# Mutating a minibinder against an immunity protein 63 domain

A phenylalanine on one of the target's helices presents its ring to the binder, with an isoleucine one turn along and charged side chains all around. The target is an Immunity protein 63 domain-containing protein from Chloroflexota, and the binder is a helical miniprotein of 77 residues. All structures and outcomes here are computed, and no affinity has been measured.

Target sequence: MMLTLSEIEARVNQLAQKIGAPQNILPTYGYSEQSARPHVEVSSVAYSYVIAERGQELSRYETFDLDELFYRIFADVTFELSIKYELTHRIKIQDSRSIHFQRQVELLSMLSPAWAERESQEHEEILKRYPFDDSASI

Starting binder: MSEEKEEILHAIFERVLEGEPEEAKRVVEELRKKGVFSEELADAVRRAMNDYLNYGYPDYLFFKRLRVAFEELYEEQ

Computed backbone of the complex, before any changes:
Amino acid sequence: MMLTLSEIEARVNQLAQKIGAPQNILPTYGYSEQSARPHVEVSSVAYSYVIAERGQELSRYETFDLDELFYRIFADVTFELSIKYELTHRIKIQDSRSIHFQRQVELLSMLSPAWAERESQEHEEILKRYPFDDSASI
Amino acid sequence: MSEEKEEILHAIFERVLEGEPEEAKRVVEELRKKGVFSEELADAVRRAMNDYLNYGYPDYLFFKRLRVAFEELYEEQ
């Protein structure tokens, strides 16, 4: 049985509180601000996590699995928080991923150890293909 | 976000997506020299472009990273 938009919002707010995520980086529910702020749609068969801006759809992810929906939401929320953190804790001669990858996993671990492990594995796959390169930071 | 800020953000985003990253880099440097971008904003935008071009970030994360940099570092007149 699918959750309502109101139930999804309540759950997202509870999780956001744990990591100090401000309201303006959480999704909207049932509508798009057309500002690249994500929004959630619910049908009888799927949850959709959609990013749209100025009439253009940048991304759409669909799932019937509630855990997948919340993971997608909070992978993006923690990504944004980690980028903000990196901007205020920059090590100019260092690959920025060394800071924001670590921060993102830390934040996810406050919500779900499984989500943190999953994201860490994604980071490891990226780093196998694109190892840290401190010279790229200049 | 002001109309000017939005126009600049989109100009950079679209040039990179259209395969003109060197032109986007020149725009960033020009804006830095004119004082429109702080050193911090110019650096953050260059890092966002680098990560997208070289590390396989999807389009929407690149846009989000630009938006965060502008929101945190763009100094309104």

That ring is the target's Phe79, and its neighbour is Ile83. The binder's helix 4 lies across both, helix 3 faces the target's Arg90, and helix 1 meets the target's Glu53 and Arg54. Each variant is built on the incumbent, the best design so far.

## 1. p.Arg65Met

When p.Arg65Met is introduced into the starting design, predicted binding improves. Arg65, on helix 4, rests against the target's Ile83 alone, whereas methionine reaches both Ile83 and Phe79. A flexible, uncharged chain probably suits this hydrophobic patch better than a guanidinium group does. The variant becomes the incumbent.

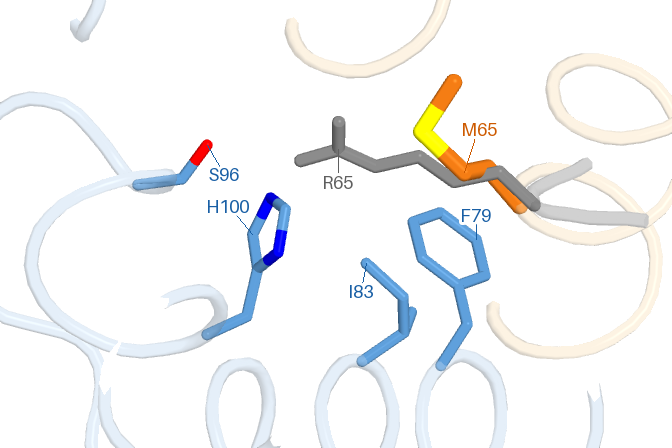
p.Arg65Met beside the target's Phe79 and Ile83, with the old side chain gray, the new one orange and target residues blue. In every panel, a dashed line is a polar contact in that particular model; the text goes by what most predictions agree on, which may be fewer bonds.

## 2. p.Glu7Gln/p.Ala44Gln

Judged against the incumbent, the p.Glu7Gln/p.Ala44Gln variant has a looser predicted hold. On helix 1, neutralizing Glu7 removes a salt bridge to the target's Arg54. On helix 3, Ala44 only grazes the target's Leu87 and Arg90, while glutamine leans on the first and hydrogen-bonds to the second. Either mutation could be responsible, and neither is kept.

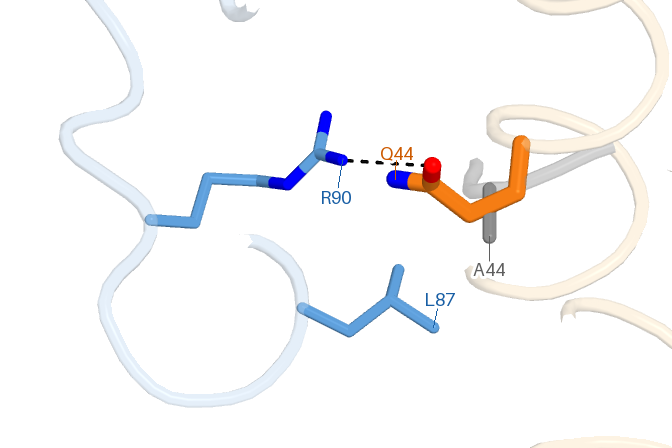
p.Ala44Gln with the target's Leu87 and Arg90.

## 3. p.Tyr57Gln/p.Met65Phe

For p.Tyr57Gln/p.Met65Phe, computed binding is lower. Tyr57, in the loop before helix 4, lies against the target's Phe79 and hydrogen-bonds to its His100; glutamine loses the bond and scarcely reaches the ring. Phe65 keeps both of methionine's partners. The loss at 57 is the more visible, but a poorer fit of the rigid phenylalanine cannot be excluded.

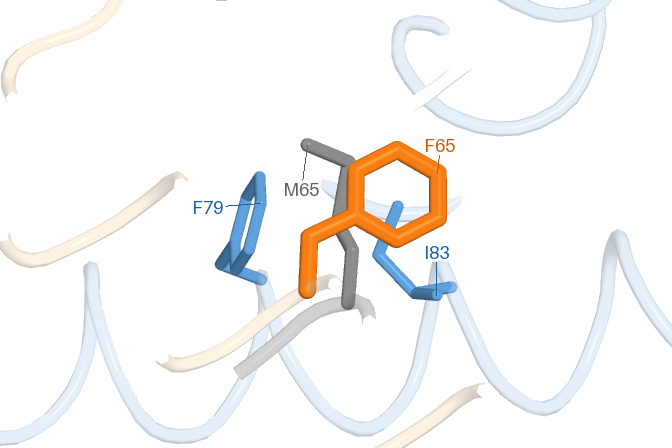
p.Met65Phe with the target's Phe79 and Ile83.

## 4. p.Ala44Leu

The p.Ala44Leu mutation severely compromises predicted affinity. Leucine does meet the target's Leu87, but the binder's Arg47 and Tyr57 lose hydrogen bonds to the target's Ser137 backbone and His100, respectively. Extra bulk here may keep helix 3 from seating properly, which would also fit the earlier glutamine result.

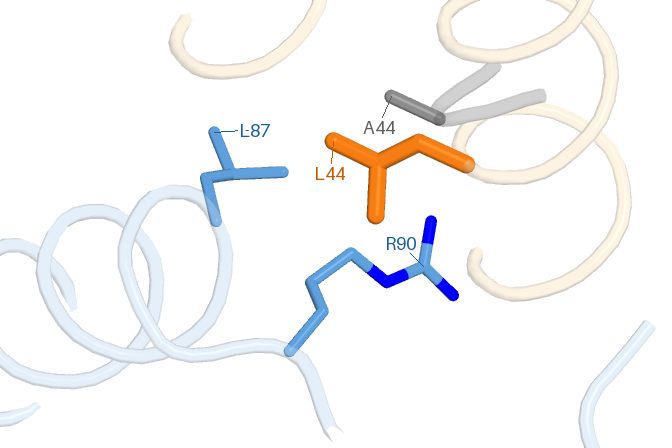
p.Ala44Leu with the target's Leu87 and Arg90.

## 5. p.Val68Ile

Modelled binding after p.Val68Ile is worse than the incumbent's. Both side chains sit on helix 4 against the target's Glu80, Ile83 and Lys84, so the extra carbon finds no new partner, and several polar contacts elsewhere disappear. Valine may already fill the available space.

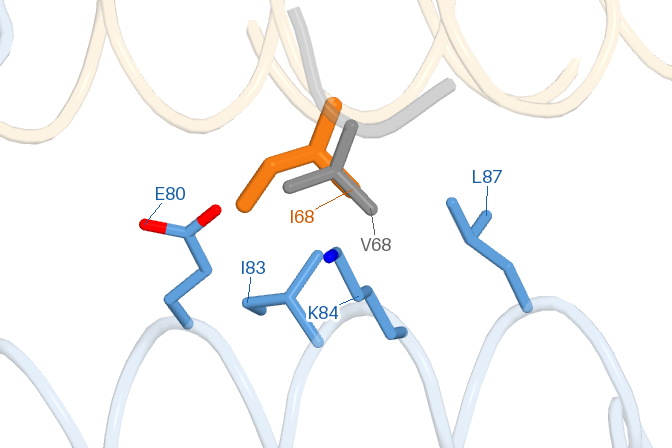
p.Val68Ile among the target's Glu80, Ile83, Lys84 and Leu87.

## 6. p.Tyr55Ala/p.Tyr60His

For p.Tyr55Ala/p.Tyr60His, the predicted result is parity with the incumbent. In the binder's loop, Tyr55 contacts the target's Asp95, Arg97 and Tyr130, of which alanine retains only Tyr130. On helix 4, His60 preserves tyrosine's contact with the target's Ile51 and its hydrogen bond to Asp76, but gives up Leu58 and Ser59. The lost packing appears dispensable, at least in this combination. The incumbent stays.

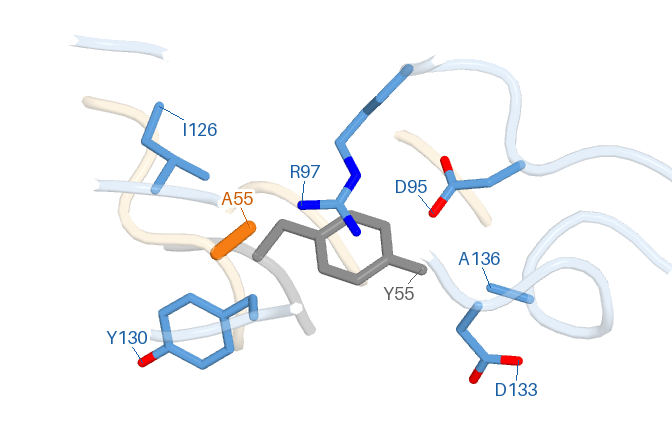
p.Tyr55Ala with the target's Asp95, Arg97 and Tyr130.

## 7. p.Tyr55Asp

When p.Tyr55Asp is introduced, predicted binding holds steady. Aspartate gives up the target's Asp95 and Tyr130, but forms a salt bridge with Arg97, touches Ile126 and makes a backbone hydrogen bond to Arg129. Meanwhile the binder's Glu7 and Arg47 lose their salt bridges. Gains and losses may cancel, and the mutation is not adopted.

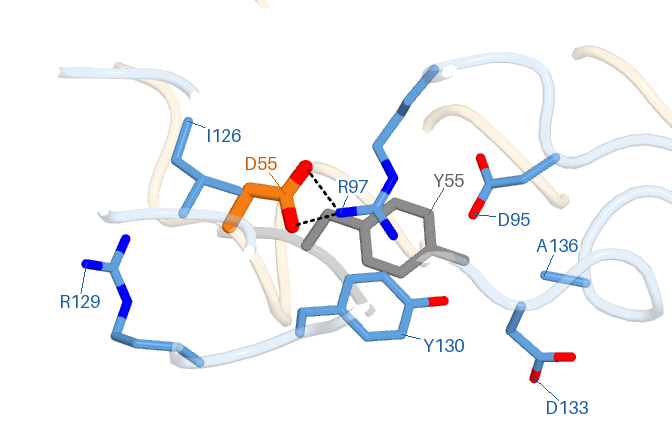
p.Tyr55Asp with the target's Arg97, Ile126 and Arg129.

## 8. p.Val68Tyr

Against the incumbent, p.Val68Tyr has a far looser modelled hold. Tyrosine keeps valine's three partners and even adds a hydrogen bond to the target's Glu80, but the binder's nearby Lys64 comes away from the target's Phe79. Isoleucine costs something here and tyrosine much more, which suggests a size limit where the helices meet.

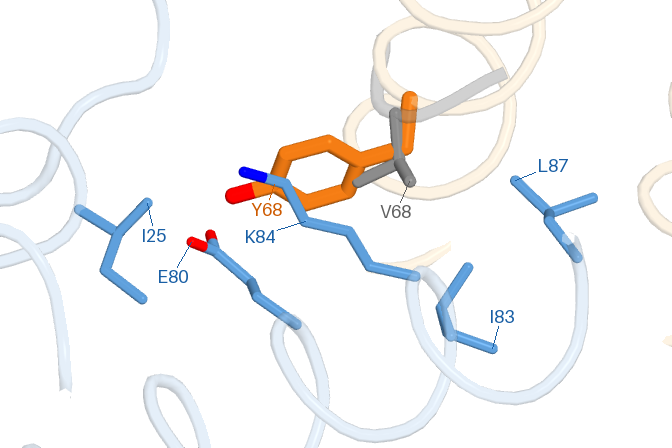
p.Val68Tyr among the target's Glu80, Ile83 and Lys84.

## 9. p.Phe63Arg

For p.Phe63Arg, predicted binding is higher. Phe63, on helix 4, lies against the target's Ala36 and Glu53. Arginine keeps both contacts, while adding a salt bridge to Glu53 and a hydrogen bond to the target's Ser35 backbone. It probably succeeds by satisfying polar groups that a phenyl ring can only cover, although the binder's His10 lets go of Glu53. This is the new incumbent, with Met65 and Arg63.

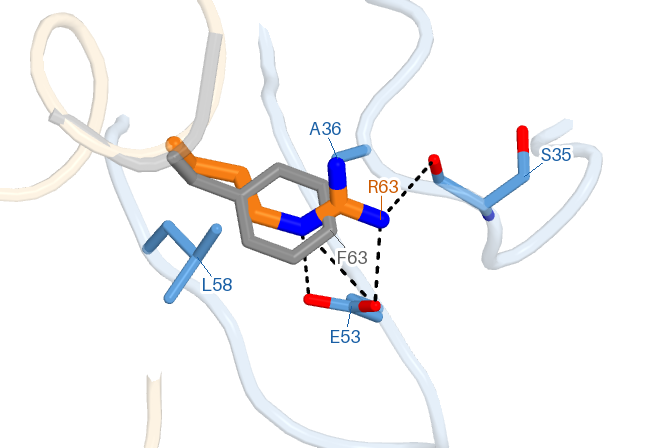
p.Phe63Arg with the target's Ser35, Ala36 and Glu53.

## 10. p.Glu14Gln

The p.Glu14Gln mutation leaves computed affinity about where it was. Glu14, on helix 1, has no persistent partner in the incumbent, and glutamine finds a hydrogen bond to the target's Gln56. Such a bond may merely replace one to water. Glutamate is retained.

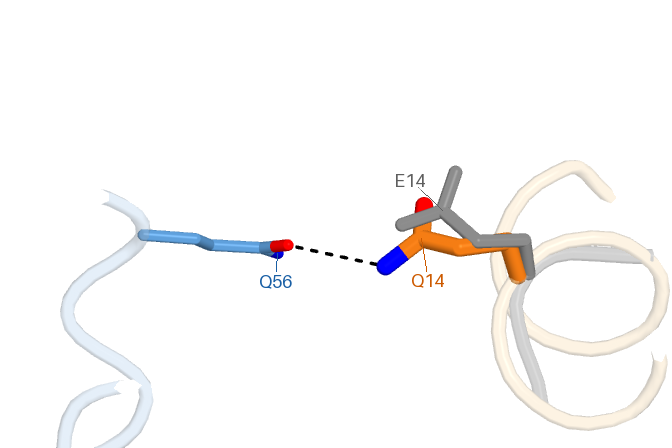
p.Glu14Gln with the target's Gln56.

## 11. p.Arg47Asp

Predicted binding after p.Arg47Asp is far worse than the incumbent's. From helix 3, Arg47 forms a salt bridge with the target's Glu86, lies against Arg90 and Ser137, and hydrogen-bonds to the Ser137 backbone. Aspartate turns the like-charge pairing with Arg90 into a salt bridge but loses everything else. Arginine's reach and hydrogen-bond donors seem to outweigh that one repulsion.

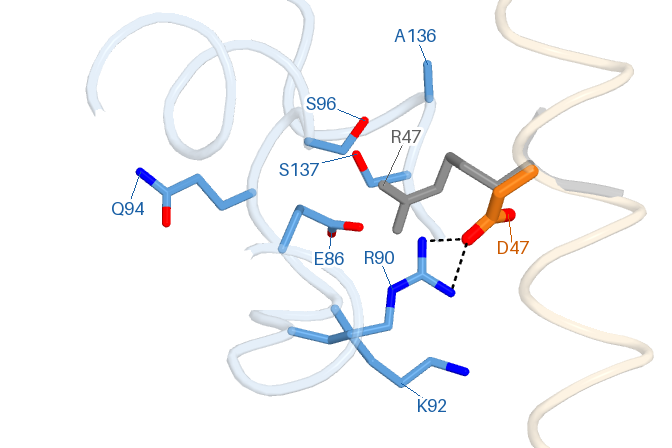
p.Arg47Asp with the target's Glu86, Arg90 and Ser137.

## 12. p.His10Phe/p.Leu61Gln

With p.His10Phe/p.Leu61Gln, the prediction is a gain over the incumbent. On helix 1, His10 touches only the target's Arg54, while phenylalanine covers Glu53 as well, plausibly along the aliphatic parts of both side chains. On helix 4, Gln61 rests on the target's Phe79 as leucine did, and Leu73 regains contact with the target's Leu87. The credit cannot be divided between the two mutations, and both are carried forward.

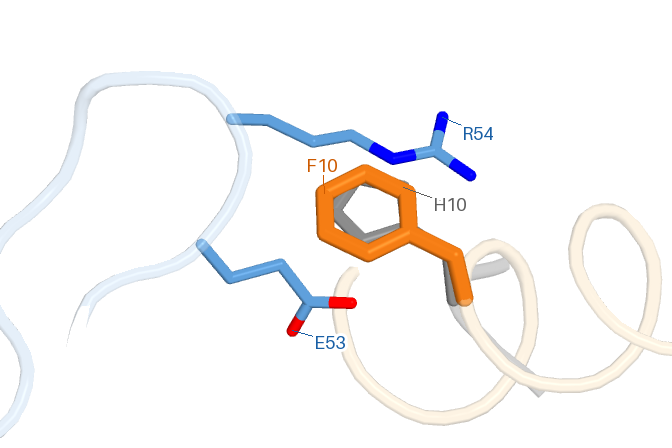
p.His10Phe with the target's Glu53 and Arg54.

## 13. p.Tyr57Met/p.Leu73Ala

When p.Tyr57Met/p.Leu73Ala enters the incumbent, modelled binding declines sharply. Tyr57 by now contacts the target's Phe79, Arg97 and His100, hydrogen-bonding to the last; methionine only brushes Phe79. Ala73, on helix 4, no longer reaches the target's Leu87. Both variants lacking Tyr57 fare poorly, which hints that its ring and hydroxyl matter, but each carries a second mutation.

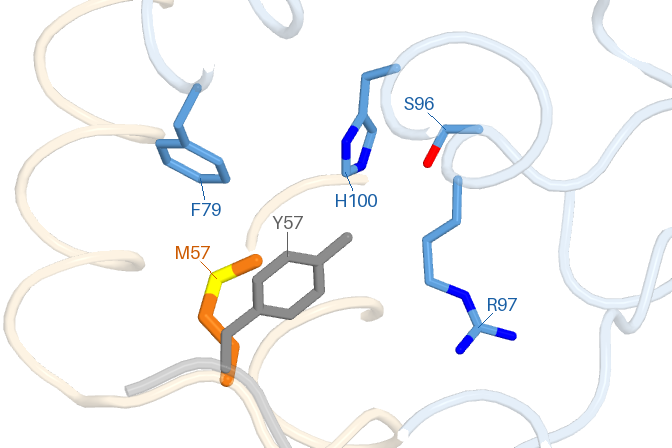
p.Tyr57Met with the target's Phe79, Arg97 and His100.

## 14. p.Tyr55Leu

The predicted hold of p.Tyr55Leu is neither firmer nor looser than the incumbent's. Leucine keeps the target's Arg97 and exchanges Asp95 and Tyr130 for Ala136. The binder's Asn50 picks up backbone hydrogen bonds to the target's Ser137 and Ile138, while its Asp43 loses a salt bridge to the target's Arg90. The loop seems to have several comparable ways of settling, and tyrosine stays.

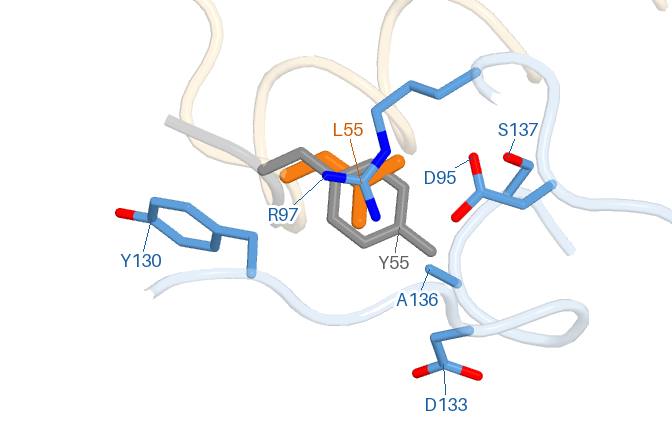
p.Tyr55Leu with the target's Asp95, Arg97, Tyr130 and Ala136.

## 15. p.Glu7Asp

For p.Glu7Asp, computed binding is steady. The shorter acid on helix 1 still forms the salt bridge to the target's Arg54, whose flexible side chain presumably accommodates the difference. The incumbent is unchanged.

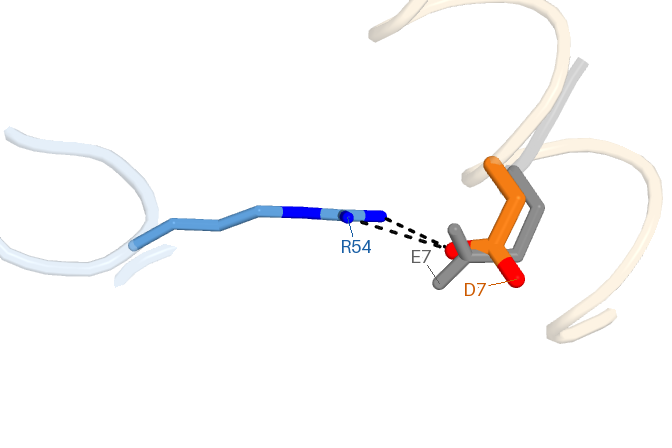
p.Glu7Asp with the target's Arg54.

## 16. p.Tyr55Phe

The p.Tyr55Phe mutation spares predicted affinity without improving it. Lacking the hydroxyl, the ring still meets the target's Asp95 and Arg97, and trades Tyr130 for Asp133 and Ala136. This fits the earlier tolerance at this loop position, and the mutation is left out.

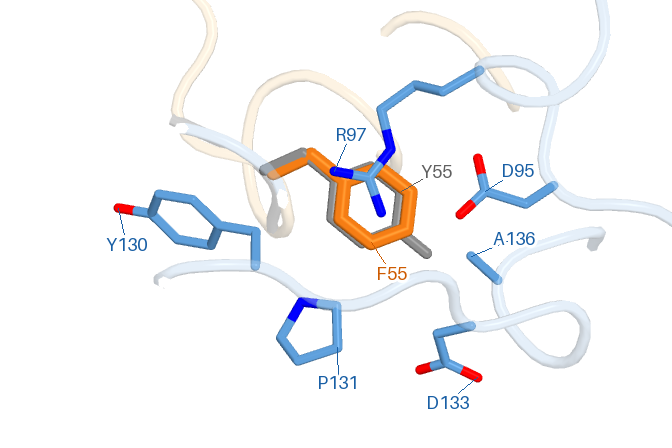
p.Tyr55Phe with the target's Asp95, Arg97, Asp133 and Ala136.

## What this target wants

The best design is variant 12, carrying p.His10Phe/p.Leu61Gln/p.Phe63Arg/p.Arg65Met. It is predicted to bind far better than the starting design, with a confidently modelled interface.

Final binder: MSEEKEEILFAIFERVLEGEPEEAKRVVEELRKKGVFSEELADAVRRAMNDYLNYGYPDYQFRKMLRVAFEELYEEQ

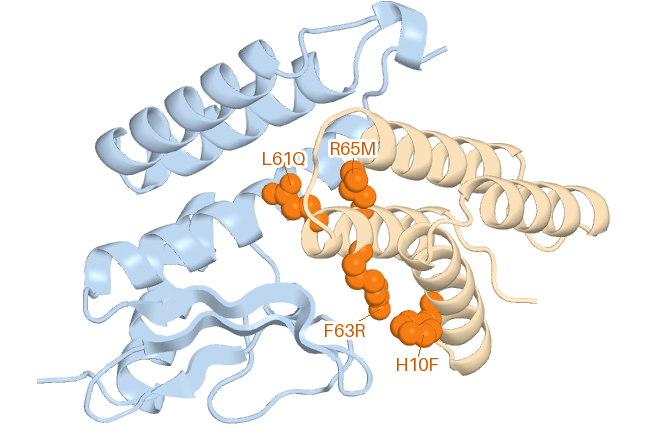
The whole final complex, with the target pale blue, the binder pale orange and the side chains that differ from the start as orange spheres.

The predictions favor a helix 4 matched to the surface beneath it: methionine at 65 over the target's Phe79 and Ile83, a compact valine at 68, and arginine at 63 facing the target's Glu53 and Ser35 backbone. On helix 3, they favor a small residue at 44 and the long reach of Arg47. Phe10 and Gln61 are supported as a pair, and the case for keeping Tyr57 and Leu73 likewise rests on double mutants.

There is latitude at binder position 55, where aromatic, aliphatic and acidic side chains give similar predictions. Position 7 accepts either acid, and position 14 either glutamate or glutamine. The changes to avoid are added bulk at 44 or 68 and aspartate at 47, all of which weaken predicted binding even when they create an attractive new contact.